A nanobody against Replication factor A protein 3

The surface covered by this nanobody on Replication factor A protein 3, from Zoopagomycota, consisted mostly of strands. It took in the extended amino terminus and an adjoining face where hydrophobic side chains lay among polar and charged ones. All structures and binding effects described here were predicted, and none was measured.

Target sequence: MEKPTPRVNSGMLPQYTNTSVRLVGKVLQVQGTKAILEASDHGKVNIDLMPENNFGTQYVEVIGLVQDGRSIQEYSSCNLGDNFDLGNYNKLVELSQKYQGLFQ

Starting nanobody: EVQLVESGGGLVQPGGSLRLSCTTSTSIVSKVAMGWYRQAPGKQRELVASININDKTYYADSMKGRFTISRDNARNTVFLEMNNLTTEDTAVYYCNANRPVSPDYYYDYWGQGTQVTVSS

Modelled complex:
């Protein structure tokens, strides 16, 4: 069954284990195939990157599978630039959860 | 389009073991994360184990090293080996595949389930 990819912040990840999600965050650290992002609620999220990842700006959007409630296995990502408003994005995340049933 | 078929369930005594299999109608097993869920009567479905395309695995805390997920890409099959079973493991076990297809959508595939009953 086709489902919309939910937008999430760090606090929501435990609810989405083994589910594909969309998460935006500030890149804090990248080392090899591992990264740490600051999500829109300011929590830290571990990312297991694809070998060919292209993180190139301070803010990125990650599409991936939630593992263990604190990490995401990345499937794809998009650079959002160096000037992104995480606070406004977090309001979008909270609204999308409130209205998620509308897309059934 | 994609069908997942579980097998290997049944009745087993406490302390016993079972191996569940999930065979898919396509090669999706090699392309996406696969998972096993279970649902006991009156309870919500819960994730038991998952394995991603790089063979990294996850297990729920209650499995305590008793369960092992694996896959055989050549046979389009995912396995759940369950050991040291207790009555609390009694549930219908479901195979799941989670396939992202775009930033906006993913496919969520489920089998029909296989019953596991642990009782003396």
């Amino acid at each position: 069954m086709e489902k919309p990819t939910p937008r999430v912040n760090s606090g929501m990840l435990p609810q989405y284990t083994n589910t594909s999600v969309r998460l935006v965050g500030k890149v804090l650290q990248v080392q090899g195939t591992k990264a740490i992002l600051e999500a829109s609620d300011h929590g830290k999220v571990n990312i297991d990157l694809m070998p060919e990842n292209n993180f190139g700006t301070q803010y990125v959007e990650v599409i991936g599978l939630v593992q263990d409630g604190r990490s995401i296995q990345e499937y794809s990502s998009c650079n959002l630039g160096d000037n992104f408003d995480l606070g406004n994005y977090n309001k979008l995340v909270e609204l999308s959860q409130k209205y998620q049933g509308l897309f059934q | 389009e994609v069908q997942l078929v579980e097998s290997g369930g049944g009745l087993v005594q406490p302390g016993g073991s079972l191996r569940l299999s999930c065979t898919t109608s396509t090669s999706i097993v090699s392309k996406v994360a696969m998972g096993w869920y279970r649902q006991a009567p009156g309870k919500q479905r819960e994730l038991v184990a998952s394995i991603n395309i790089n063979d990294k695995t996850y297990y729920a805390d209650s499995m305590k090293g008793r369960f092992t997920i694996s896959r055989d890409n050549a046979r389009n099959t995912v396995f759940l080996e369950m050991n040291n079973l207790t009555t609390e493991d009694t549930a219908v076990y479901y195979c799941n595949a989670n396939r992202p297809v775009s930033p906006d959508y993913y496919y969520d595939y489920w089998g029909q389930g296989t019953q596991v009953t642990v009782s003396s």

Residues are numbered sequentially along each chain, not by an antibody convention. Each candidate was made from the working design, the best found up to that point.

1. The Asn98Ile + Pro103Arg + Asp104Tyr candidate gained predicted binding strength over the starting nanobody. In CDR3, Ile98 gave up hydrogen bonds to target Asn18 and Ser20 and packed against Asn18 and Leu65. Tyr104 lost the aspartate's salt bridge to target Arg22, while Arg103 formed one with target Glu61, despite lying near the like charge of Arg22. No mutation could be credited alone, and all three were carried forward.

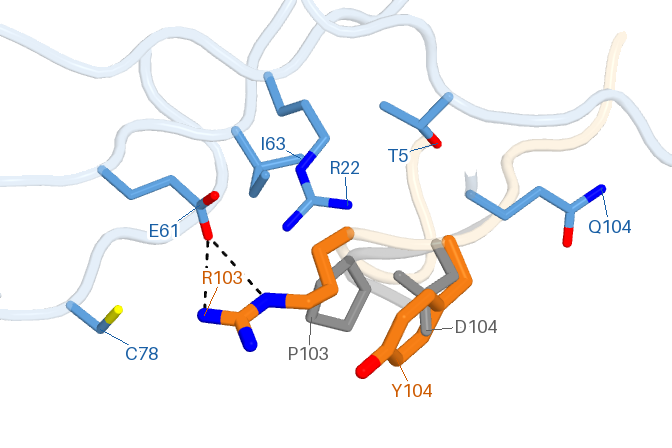
Pro103Arg and Asp104Tyr near target Thr5, Arg22 and Glu61, with old side chains gray, new ones orange and target residues blue. Each close-up shows one of several predicted models, with close polar atoms joined by dashes; a bond that most other predictions lack is treated as absent in the text.

2. For Tyr106Leu, predicted binding was sharply down. The CDR3 tyrosine had lain against target Lys3, Pro4, Thr5 and Ser20, its backbone hydrogen-bonded to that of Lys3. With leucine the nanobody could not be placed reliably, suggesting that a branched chain was a poor substitute for a flat ring.

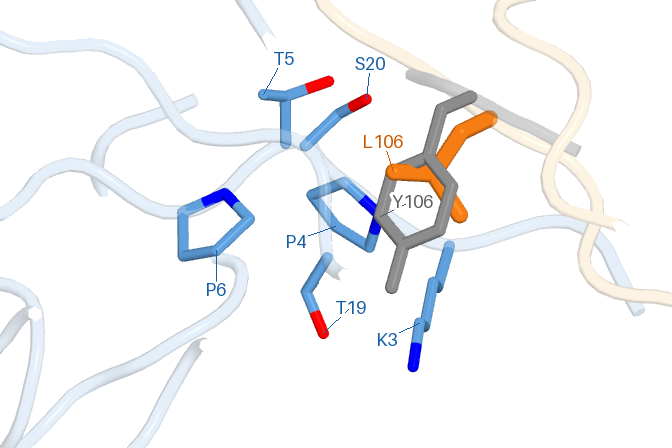
Tyr106Leu beside target Lys3, Pro4, Thr5 and Ser20.

3. The mutation was Tyr106Lys, and the modelled hold on the target was far looser. No dependable complex emerged. A flexible, charged chain probably could not reproduce the ring's packing along the target's amino terminus, and the working design kept its tyrosine.

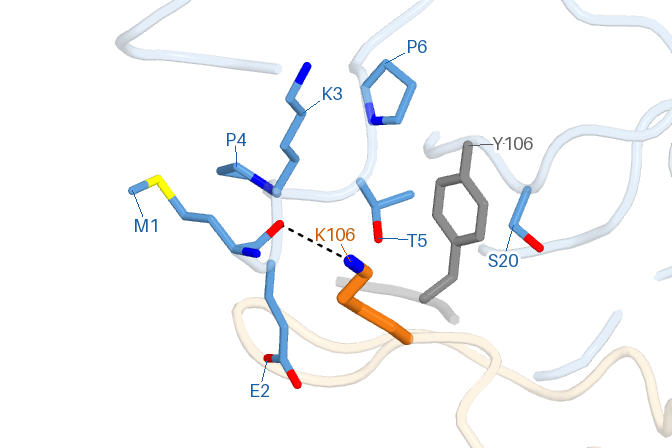
Tyr106Lys beside target Met1 through Pro6 and Ser20.

4. Under Tyr58Met + Val101Thr + Tyr109Ala, computed binding was much worse, and the candidate was discarded. Tyr58 in CDR2 had rested on target Thr17 and Asp68, whereas in CDR3 Val101 only grazed target Tyr75 and Tyr109 had no consistent partner. Loss of the Tyr58 ring was a plausible cause, but the new arrangement was uncertain and the other mutations might have disturbed CDR3.

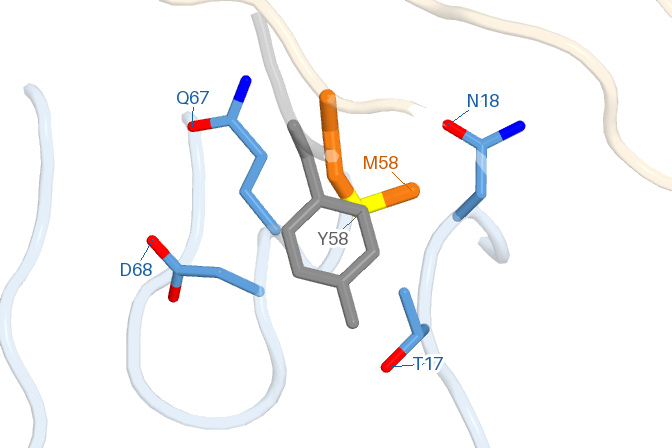
Tyr58Met beside target Thr17, Asn18, Gln67 and Asp68.

5. The interaction made by Tyr106Phe + Tyr107Asn lost predicted strength against the working design. Phe106 preserved most of the ring's packing, and Asn107 stayed against target Glu2, adding a hydrogen bond to its backbone. Elsewhere, binder Pro100 lost touch with target Ser20, and binder Ser102 lost its hydrogen bond to target Thr5. The loop may have sat less well, and the pair was not adopted.

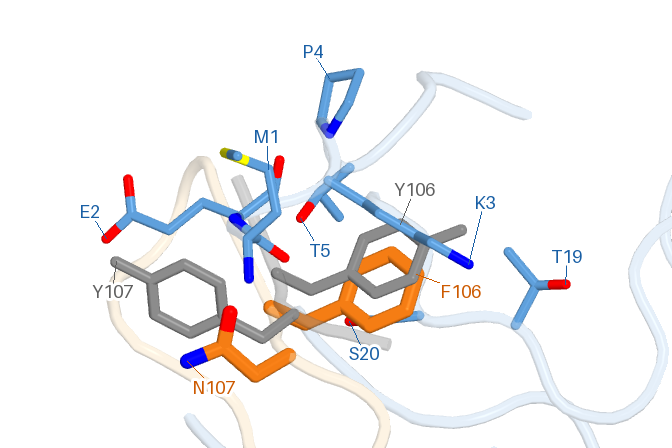
Tyr106Phe and Tyr107Asn near target Glu2, Lys3, Thr19 and Ser20.

6. For Tyr106Phe alone, predicted binding was up, and the mutation was kept. Phenylalanine retained the tyrosine's contacts and added packing on target Thr19, so the hydroxyl appeared dispensable. The comparison also pointed to Tyr107Asn as the liability in the preceding candidate.

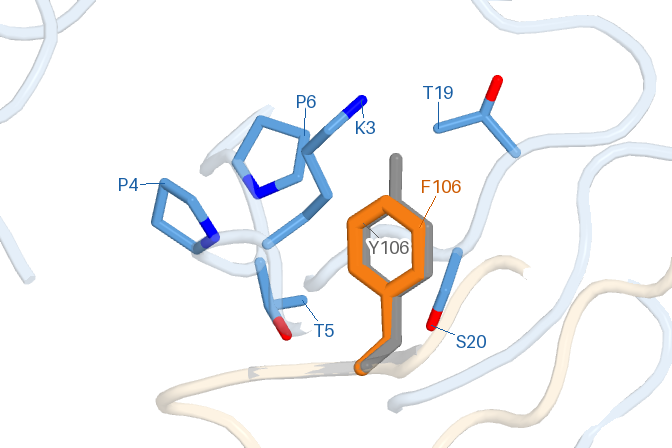
Tyr106Phe beside target Lys3, Pro4, Thr5, Thr19 and Ser20.

7. With Ile98Phe, the computed hold was much looser. Isoleucine had fitted against target Asn18 and Leu65, and its replacement left no credible binding geometry. The larger, rigid ring may have crowded this part of the interface, and Ile98 stayed.

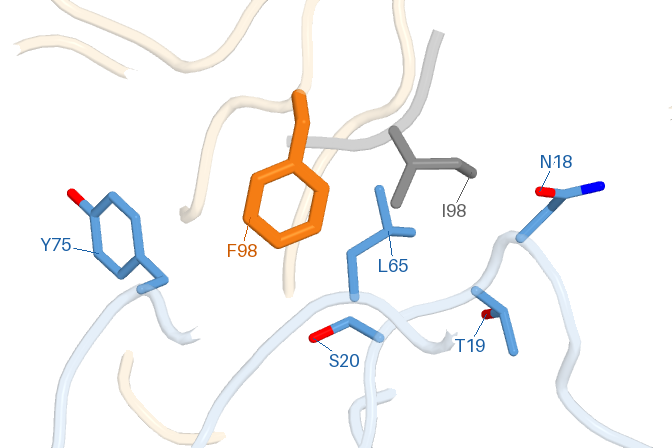
Ile98Phe beside target Asn18, Ser20 and Leu65.

8. Under Tyr104Ser + Tyr105His + Asp108Asn, binding was predicted to be far worse. These CDR3 residues had lined the target's amino terminus: both tyrosines hydrogen-bonded through their backbones to Thr5, and Asp108 paired with the backbone of Met1 and formed a salt bridge with Lys3. Losing that charge or the tyrosine rings could have mattered, but the discarded candidate gave no trustworthy structure and the effects could not be separated.

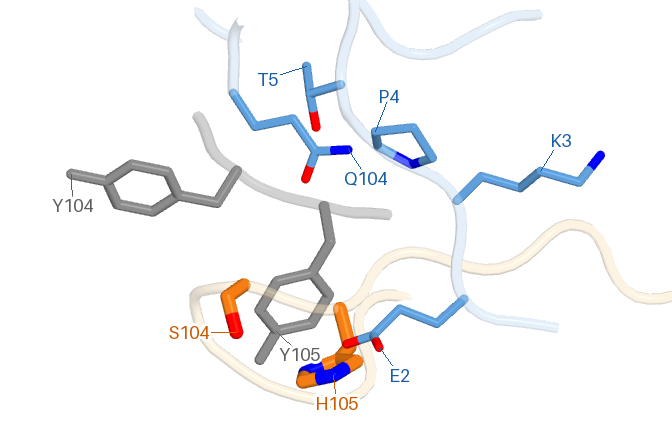
Tyr104Ser and Tyr105His, overlaid on the earlier design's pose, near target Glu2, Pro4 and Thr5.

9. The Asn52Phe + Ser102Asn candidate gained modelled binding strength and became the working design. In CDR2, Asn52 had touched only target Gln67, whereas phenylalanine also reached Asn18, Leu65 and Val66. Hydrogen bonds appeared from binder Ser50 to target Asn18 and from binder Asn54 to target Asp48 and Gln67, although binder Arg103 left target Ile63. Asn102 simply kept the backbone bond to target Thr5, making the ring the likelier contributor, though it was not tested alone.

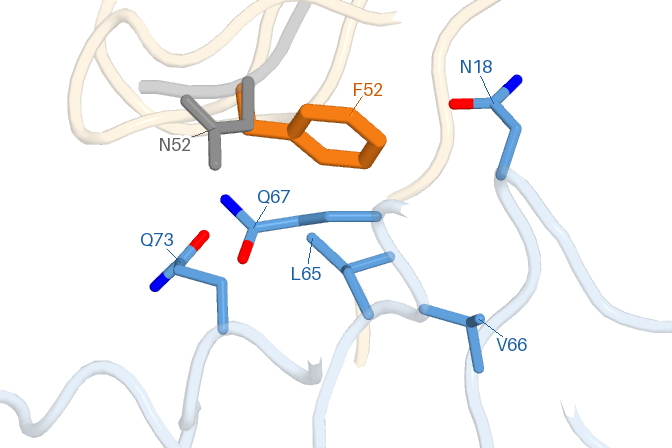
Asn52Phe beside target Asn18, Leu65, Val66 and Gln67.

10. For Phe52Trp + Ile53Leu + Ile98Gln, expected binding was steeply down. Phe52 and Ile98 had both packed on target Asn18 and Leu65, and Ile53 on target Gln73. The candidate found no convincing position and was dropped. Added bulk, altered branching or a polar amide beside the target's leucine could each have spoiled the fit.

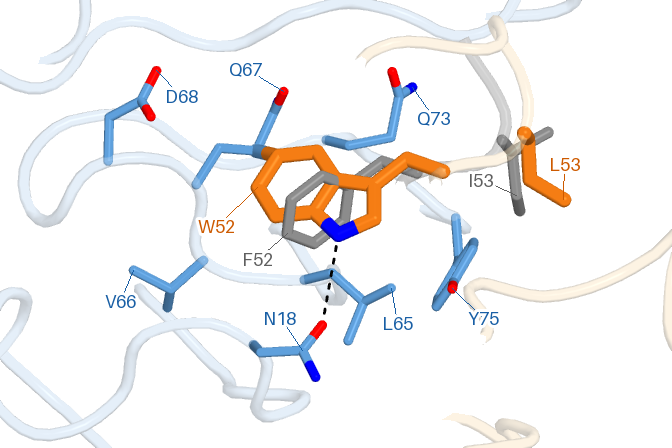
Phe52Trp and Ile53Leu near target Asn18, Leu65, Gln67 and Gln73.

11. The mutation was Phe106Asn, and the predicted hold was far looser. The ring had spanned the target's amino terminus and its Thr19 and Ser20, and without it the complex was poorly defined. A small amide had now fared like leucine and lysine, strengthening the inference that this position needed an aromatic face.

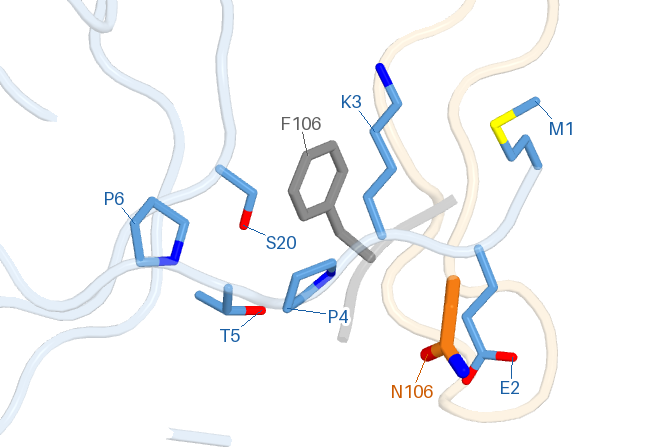
Phe106Asn, overlaid on the earlier design's pose, beside target Lys3, Pro4, Thr5 and Ser20.

12. Under Asn54Leu, computed binding was better, and the mutation was carried forward. This CDR2 position surrendered its hydrogen bonds to target Asp48 and Gln67 but still packed on Gln73, while binder Ile53 gained contact with target Met50. The backbone of binder Pro100 also lost a bond to target Tyr75. Hydrogen bonds compete with water, so those lost may have been worth less than the hydrophobic packing.

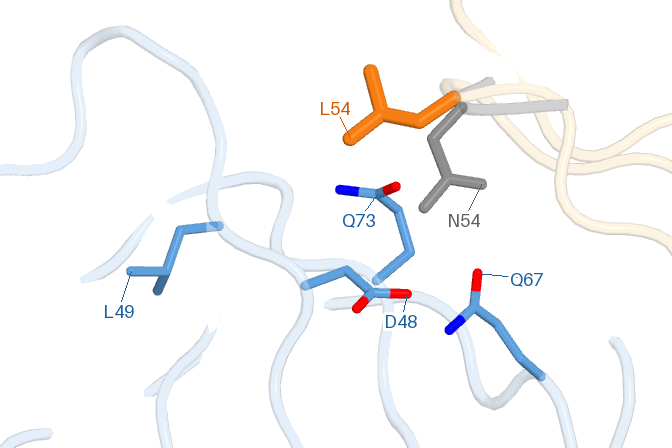
Asn54Leu beside target Asp48, Leu49, Gln67 and Gln73.

13. The interaction made by Arg103Gln + Phe106Ile lost a great deal of predicted strength, and neither mutation was kept. The pair removed both the charge that had bridged to target Glu61 and the ring at binder position 106, leaving the placement unresolved. Earlier candidates suggested that losing the ring would suffice, so the arginine's worth remained unknown.

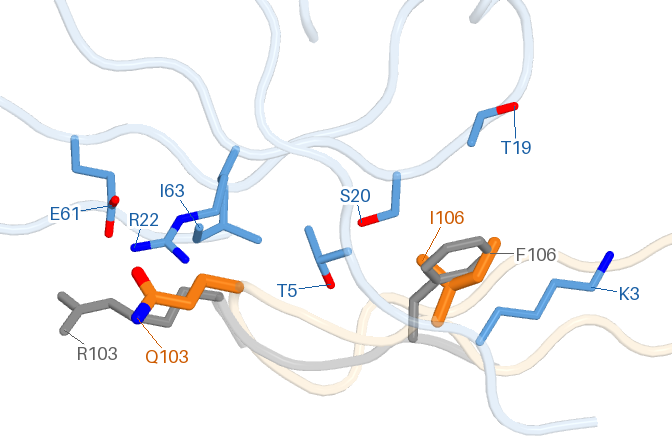
Arg103Gln and Phe106Ile, overlaid on the earlier design's pose, near target Thr5, Ser20, Arg22 and Glu61.

14. For Phe52Leu + Tyr58Phe + Tyr105Glu, modelled binding was far down. The mutations shrank the side chain on target Leu65, removed a hydroxyl from the ring on target Thr17 and Asp68, and put an acid where tyrosine had met target Glu2. Lost packing and charge repulsion were both plausible, but this rejected candidate offered no reliable structure to check.

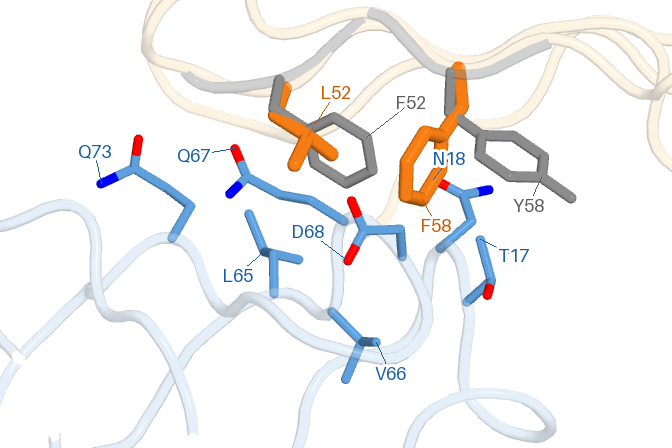
Phe52Leu and Tyr58Phe, overlaid on the earlier design's pose, near target Thr17, Leu65 and Asp68.

15. With Phe52Asn + Tyr107Ser, the predicted hold was much looser. Asn52 hydrogen-bonded to target Gln67 but no longer covered Asn18, Leu65 or Val66, and Ser107 merely brushed target Met1 and Glu2. Binder Ser50 also lost its bond to target Asn18. Small polar groups apparently could not replace the packing of the two rings, which stayed in the working design.

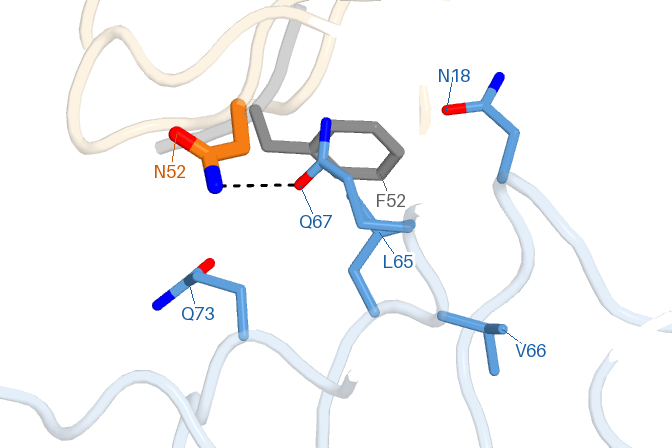
Phe52Asn beside target Asn18, Leu65, Gln67 and Gln73.

16. Under Ser50Asp, computed binding was far worse. The CDR2 serine had hydrogen-bonded to target Asn18. With aspartate the nanobody docked differently, and this residue met target Lys98 and Tyr99 instead. The original site probably accommodated a charge poorly, and serine was retained.

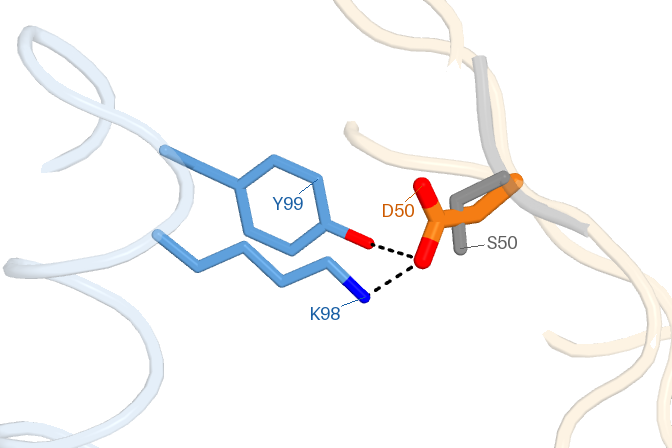
Ser50Asp beside target Lys98 and Tyr99, with the earlier binder overlaid on the candidate's pose.

17. The Pro100Leu candidate lost substantial predicted strength against the working design. Proline had nestled against target Ser20, Leu65 and Tyr75, whereas leucine gave no well-defined complex. The compact ring may have both fitted this surface and restrained the CDR3 backbone.

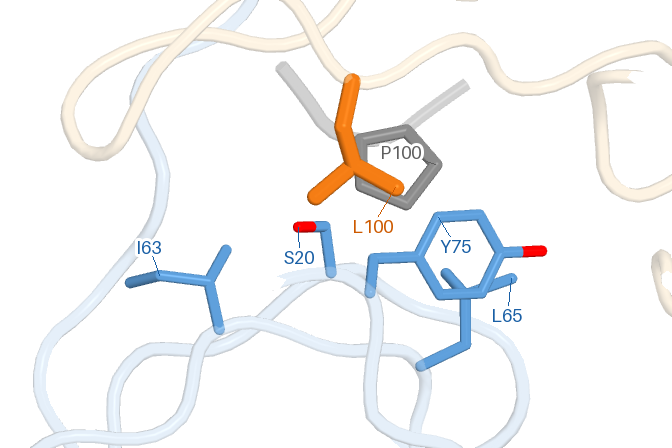
Pro100Leu beside target Ser20, Ile63, Leu65 and Tyr75.

The best design overall was candidate 12, carrying Asn52Phe + Asn54Leu + Asn98Ile + Ser102Asn + Pro103Arg + Asp104Tyr + Tyr106Phe. It was predicted to bind far better than the starting nanobody, with a confidently modelled interface.

Final sequence: EVQLVESGGGLVQPGGSLRLSCTTSTSIVSKVAMGWYRQAPGKQRELVASIFILDKTYYADSMKGRFTISRDNARNTVFLEMNNLTTEDTAVYYCNAIRPVNRYYFYDYWGQGTQVTVSS

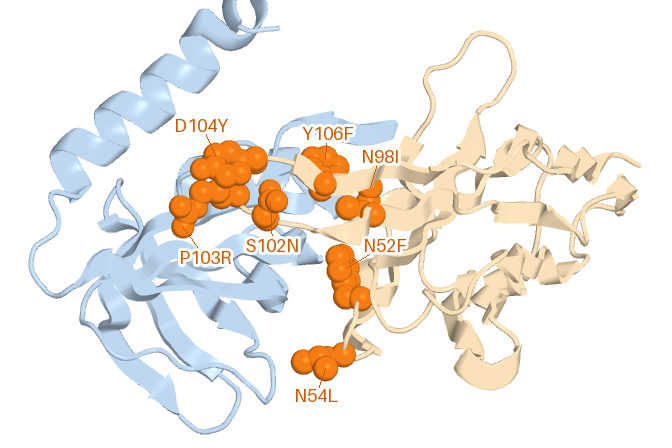
The whole final complex, with the target pale blue, the binder pale orange and side chains that differ from the start as orange spheres.

The predictions favored a binder whose CDR3 backbone paired with target Met1, Lys3 and Thr5, supported by an aromatic ring at position 106, preferably phenylalanine, and by tyrosine at 107. Around target Leu65 they favored closely fitted hydrophobic groups: isoleucine at 98, proline at 100 and probably phenylalanine at 52, with leucine at 54 against nearby target Gln73. Target Asn18 took neutral hydrogen-bonding partners in binder Tyr37, Ser50 and Asn96. Salt bridges from binder Arg103 to target Glu61 and from binder Asp108 to target Lys3 completed the interface, though neither was tested alone. The predictions argued most clearly against a nonaromatic residue at 106, a bulky ring at 98, leucine at 100 and a negative charge at 50.